Client: The target is a cupin from Enterobacterales, with this sequence: MYRDIYFFDGRSVIRNFQDEYDNLVTFGFMVKGKYRWLAETTEHFRIYSGEAYFIIEGKRTLVQSGDEIIVPKNLTFEVEVTEHLDYRCFYD

The starting nanobody is: QVQLVESGGGLVQAGGSLRLSCAASGYPISRFLVGWYRQAPGKERELVAGISSSGRNTYYADSVKGRFTISRDNAKNTVYLQMNSLKPEDTAVYYCAARDLDNYNIAYWGQGTQVTVSS

How does it sit?

Consultant: It lies across the target's strands. Whether a mutation helps, hurts or leaves binding alone is a computational verdict, and the structures are likewise computed, not measured. Numbering runs sequentially along each chain, without an antibody scheme.

The binder's L33, L47 and Y59 rest on target I70. In CDR2, S53 and N57 hydrogen-bond to target E68, and R56 pairs with target D67. In CDR3, R99 and D102 form salt bridges with target D92 and R46, while L101 and N105 lie against target F90.

Client: What happens with R99->A and L101->A in CDR3?

Consultant: Predicted binding is much weaker. Alanine can supply neither the charge that pairs with target D92 nor leucine's bulk against target R46 and F90. No reliable pose emerges, and the two losses cannot be separated.

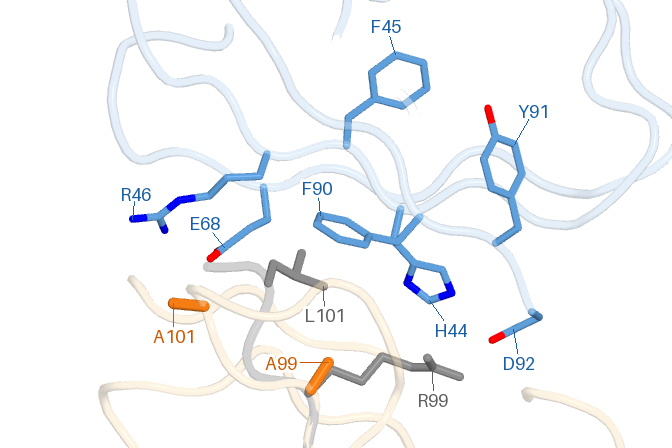
R99->A and L101->A overlaid on the parent's pose near target R46, F90 and D92, with old side chains gray, new ones orange and target residues blue. Dashes in these pictures mark polar contacts in a single prediction; the discussion ignores those that don't recur across predictions.

Client: And Y59->W in CDR2?

Consultant: It is predicted to weaken binding. Tyrosine lies against target I70 and P72. The larger tryptophan may fit that surface poorly, though the variant's placement is too uncertain to tell.

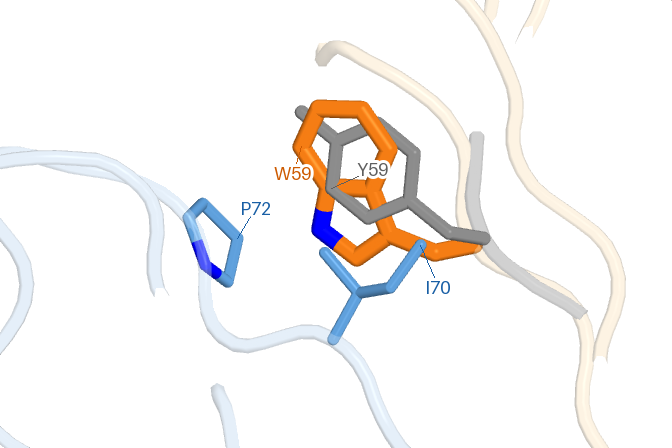
Y59->W beside target I70 and P72.

Client: What about R99->K with N105->Y in CDR3?

Consultant: This variant is more likely to bind, by the model, and becomes the parent. Lysine keeps the salt bridge to target D92 and adds packing and a hydrogen bond with target H44. Tyrosine retains the contact with target F90, reaches target N23 and hydrogen-bonds to D92. Together they apparently outweigh losing binder D102's salt bridge to target R46.

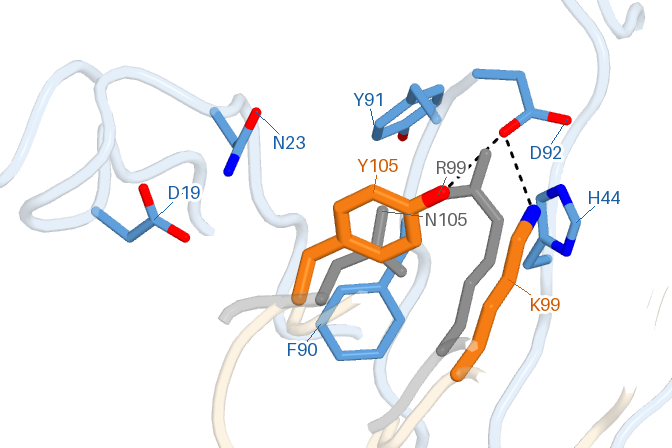
R99->K and N105->Y among target N23, H44, F90 and D92.

Client: Suppose we reverse just one, with K99->R?

Consultant: Predicted binding is weaker. Arginine still pairs with target D92 but lets go of H44, and binder Y105 loses its hydrogen bond to D92. Lysine therefore contributes here, perhaps because its smaller tip fits between those target residues.

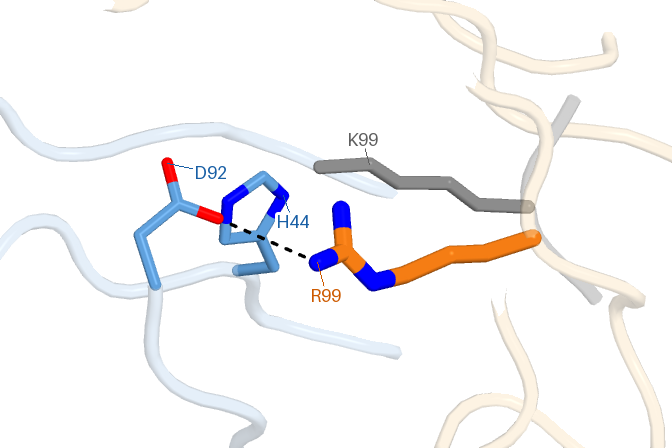
K99->R with target H44 and D92.

Client: How does N57->S fare in CDR2?

Consultant: It is less likely to bind, by the model. Asparagine hydrogen-bonds to the backbone of target E68, whereas serine only grazes E68 and I69, probably for lack of reach. Binder L47 also slips off target I70.

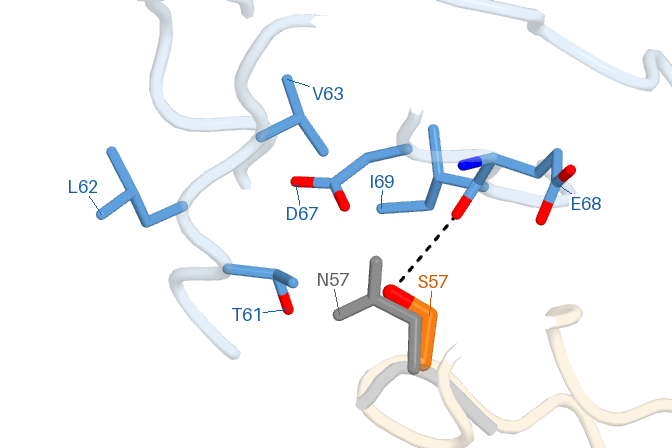
N57->S near target D67, E68 and I69.

Client: What do R56->V in CDR2 and K99->L in CDR3 do together?

Consultant: They are predicted to weaken binding. The salt bridges to target D67 and D92 both disappear. Valine finds no lasting contact, and leucine rests on target H44 without lysine's hydrogen bond. These acidic sites seem to prefer positive partners.

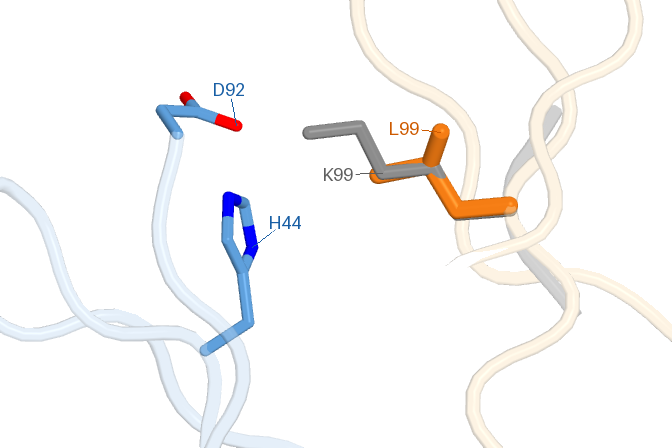
K99->L beside target H44 and D92.

Client: And A107->R, further along CDR3?

Consultant: Predicted binding is stronger, so this is the new parent. Alanine makes no persistent contact, but arginine reaches out to hydrogen-bond with target N23 and pair with D92. Binder Y105 also gains packing on target Y91. The added length and charge plausibly secure this end of the loop.

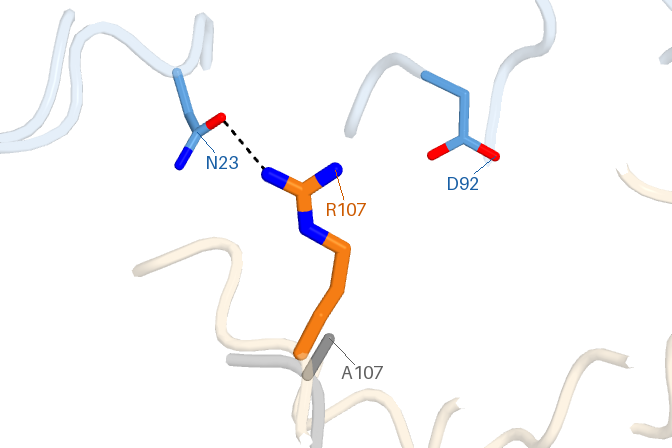
A107->R with target N23 and D92.

Client: What if we restore asparagine with Y105->N?

Consultant: That is predicted to weaken binding greatly. Tyrosine spans target N23, F90 and Y91 and hydrogen-bonds to D92; asparagine keeps only F90. Binder R107 also loses its bond to target N23, suggesting that the ring supports its neighbors too.

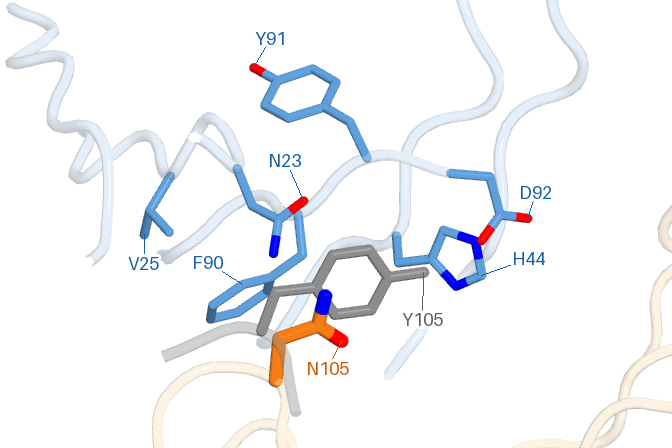
Y105->N among target N23, F90, Y91 and D92.

Client: How about S52->T with N57->Y in CDR2?

Consultant: The variant is far less likely to bind, by the model. Threonine sits against target E68 as serine does, but tyrosine gives up the backbone hydrogen bond and merely brushes that residue. Binder R107's distant salt bridge to target D92 goes too. The extra bulk may shift the nanobody, though neither mutation is isolated.

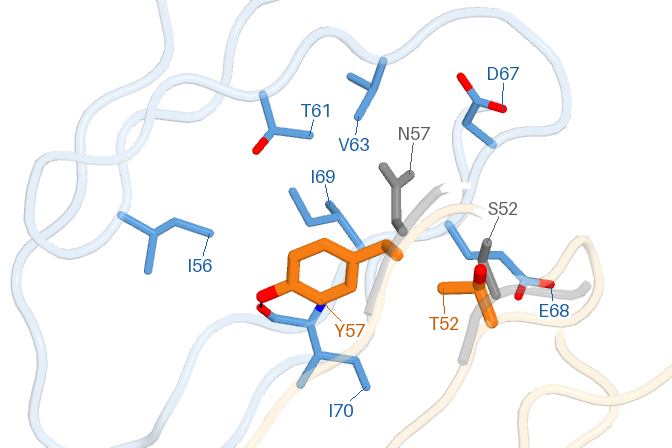
S52->T and N57->Y near target D67, E68 and I69.

Client: And S53->H with Y59->R, in the same loop?

Consultant: Predicted binding is far weaker. In the parent, S53 hydrogen-bonds to target E68 and Y59 covers target I70 and P72. Histidine may crowd the first site, and arginine brings charge to the nonpolar second, but there is no dependable pose to check.

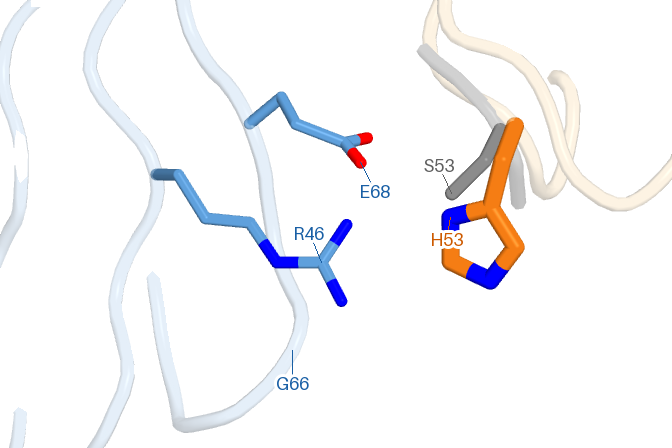
S53->H superimposed on the parent's pose near target R46, G66 and E68.

Client: What does S53->Q do alone?

Consultant: It is predicted to weaken binding sharply, and the model cannot settle on a placement. Glutamine can form hydrogen bonds, so polarity seems insufficient. Serine's small size probably lets both its backbone and its hydroxyl approach target E68.

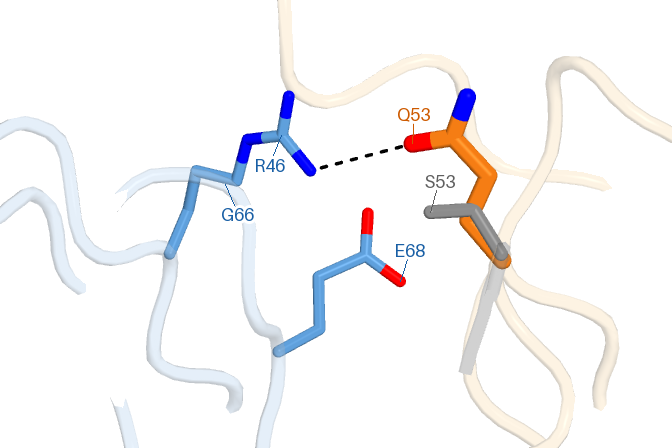
S53->Q beside target R46, G66 and E68.

Client: What about L33->A in CDR1 together with Y105->N?

Consultant: This one is less likely to bind, by the model. Leucine packs against target H44, E68 and I70, while alanine hardly reaches E68. Asparagine only skims the area around target N23 and F90, without tyrosine's bond to D92. Both changes remove bulk from the interface.

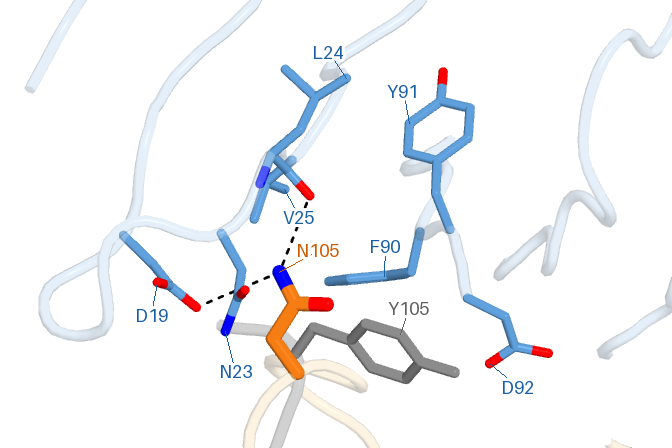
Y105->N near target D19, N23, V25, F90 and D92.

Client: And L33->A by itself?

Consultant: Predicted binding is much weaker. Alanine keeps target E68 but loses H44 and I70, and binder K99 stops packing on H44, so leucine seems to brace the center. The contacts don't explain why this fares worse than the double mutation.

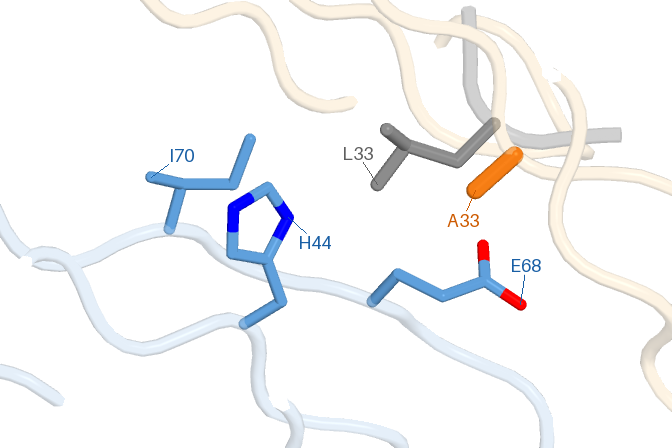
L33->A with target H44, E68 and I70.

Client: How do S52->V and R56->L fare in CDR2?

Consultant: They are predicted to weaken binding severely. The parent's serine sits against target E68 and its arginine pairs with D67. Greasy replacements may suit that acidic stretch badly, though no trustworthy pose shows which matters more.

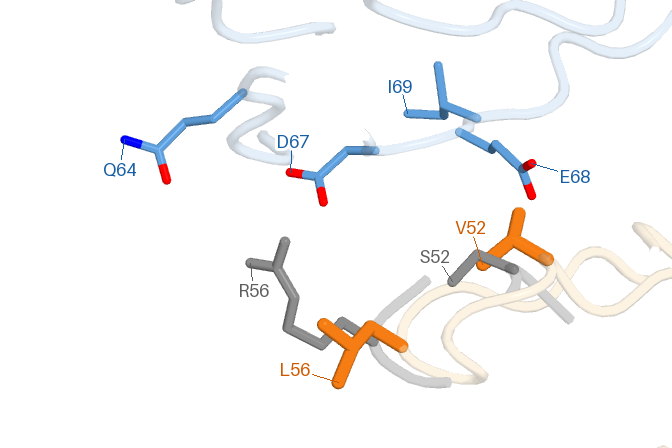
S52->V and R56->L near target D67, E68 and I69.

Client: What about L33->I in CDR1 with S54->T in CDR2?

Consultant: The variant is much less likely to bind, by the model, and its placement is unresolved. L33 nestles against target H44, E68 and I70, while S54 only grazes target D67. Both replacements branch next to the backbone, which might spoil a close fit.

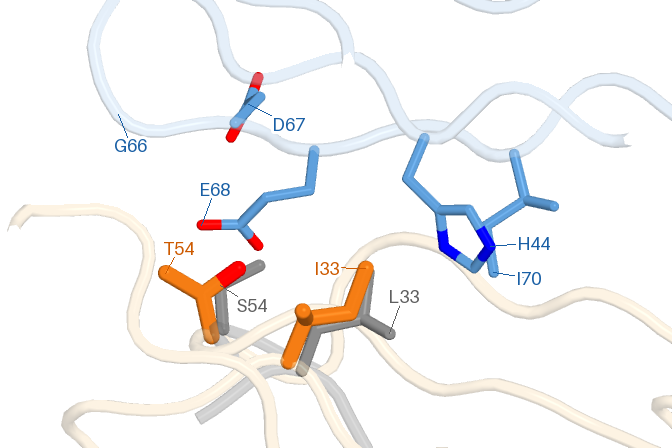
L33->I and S54->T near target H44, D67, E68 and I70.

Client: And D102->E in CDR3?

Consultant: Predicted binding is far weaker. Glutamate gains a salt bridge to target R46 and a backbone hydrogen bond with R88, but drops aspartate's bond to Y48. Binder Y105 and R107 lose their hydrogen bonds to target D92 and N23, respectively. The longer side chain may gain its partners by displacing the loop.

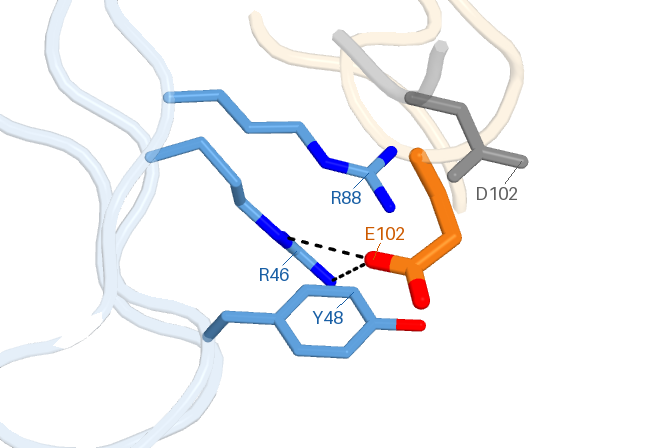
D102->E with target R46, Y48 and R88.

Client: What happens when L33->A is combined with K99->R?

Consultant: The pair is predicted to weaken binding. Alanine again retains only target E68, and arginine leaves target H44 and D92 for F90. Neither position now holds H44, a plausible cost, though the contacts don't show why the drop is milder than with L33->A alone.

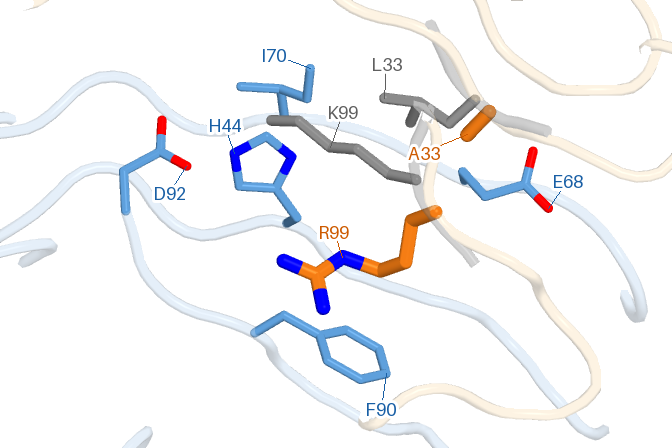
L33->A and K99->R among target H44, E68, I70, F90 and D92.

Client: And Y59->V in CDR2 with R107->L in CDR3?

Consultant: It is far less likely to bind, by the model. Valine offers less surface to target I70 and P72, and leucine cannot make arginine's polar links to target N23 and D92. With no convincing pose, either could be responsible.

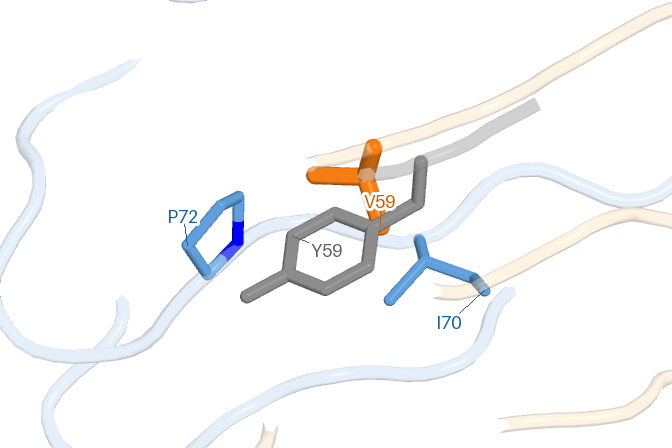
Y59->V beside target I70 and P72.

Client: What about N57->I in CDR2 with D100->Y in CDR3?

Consultant: This is predicted to strengthen binding, and both mutations are kept. Isoleucine trades the backbone hydrogen bond to target E68 for packing on T61, D67 and I69. It may fill a space that serine underfills and tyrosine fits poorly. Binder R56 and L101 also gain backbone hydrogen bonds with target L62 and R46, respectively. Position 100 has no stable contact before or after, but could act through loop shape or charge, so the credit cannot be divided.

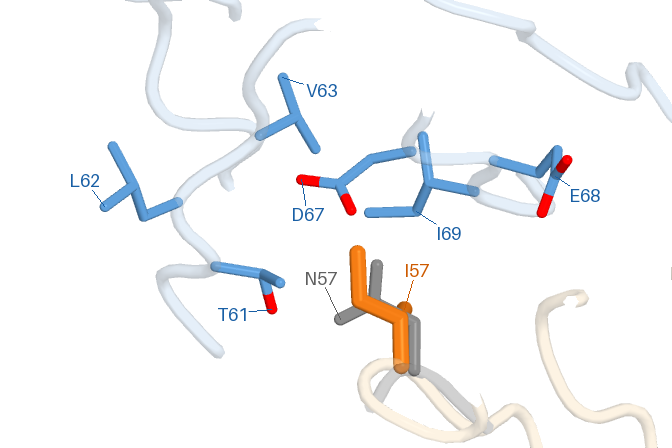
N57->I among target T61, D67, E68 and I69.

Client: Which design is best overall?

Consultant: That last variant, carrying N57->I, R99->K, D100->Y, N105->Y and A107->R. Its modelled interface is confident, and predicted binding is much stronger than at the start. Its sequence is: QVQLVESGGGLVQAGGSLRLSCAASGYPISRFLVGWYRQAPGKERELVAGISSSGRITYYADSVKGRFTISRDNAKNTVYLQMNSLKPEDTAVYYCAAKYLDNYYIRYWGQGTQVTVSS

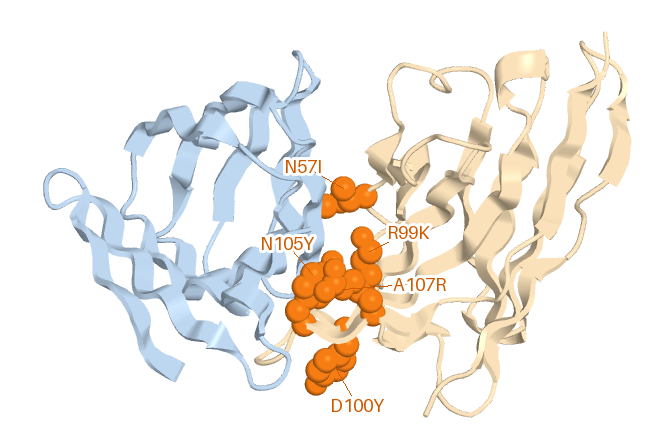
The final complex, with the target pale blue, the binder pale orange and side chains that differ from the start as orange spheres.

Client: So what does this target want from a binder?

Consultant: The predictions favor a nonpolar center with well-fitted polar contacts around it. Binder L33 fills the space by target H44, E68 and I70, with Y59 covering I70 and P72. Along target D67 to I69, they favor small serines at binder positions 52 and 53, a positive R56 and, tentatively, isoleucine at 57.

In CDR3, they favor lysine at 99, tyrosine at 105 and arginine at 107, all converging on target D92. Binder L101 supplies packing on target F90, and the short D102 reaches target Y48.

They argue against shrinking binder L33 or Y105, enlarging S53 or Y59, lengthening D102, or stripping the positive charges that face target D67 and D92. Even a conservative swap that adds a salt bridge can weaken predicted binding when neighboring contacts are lost.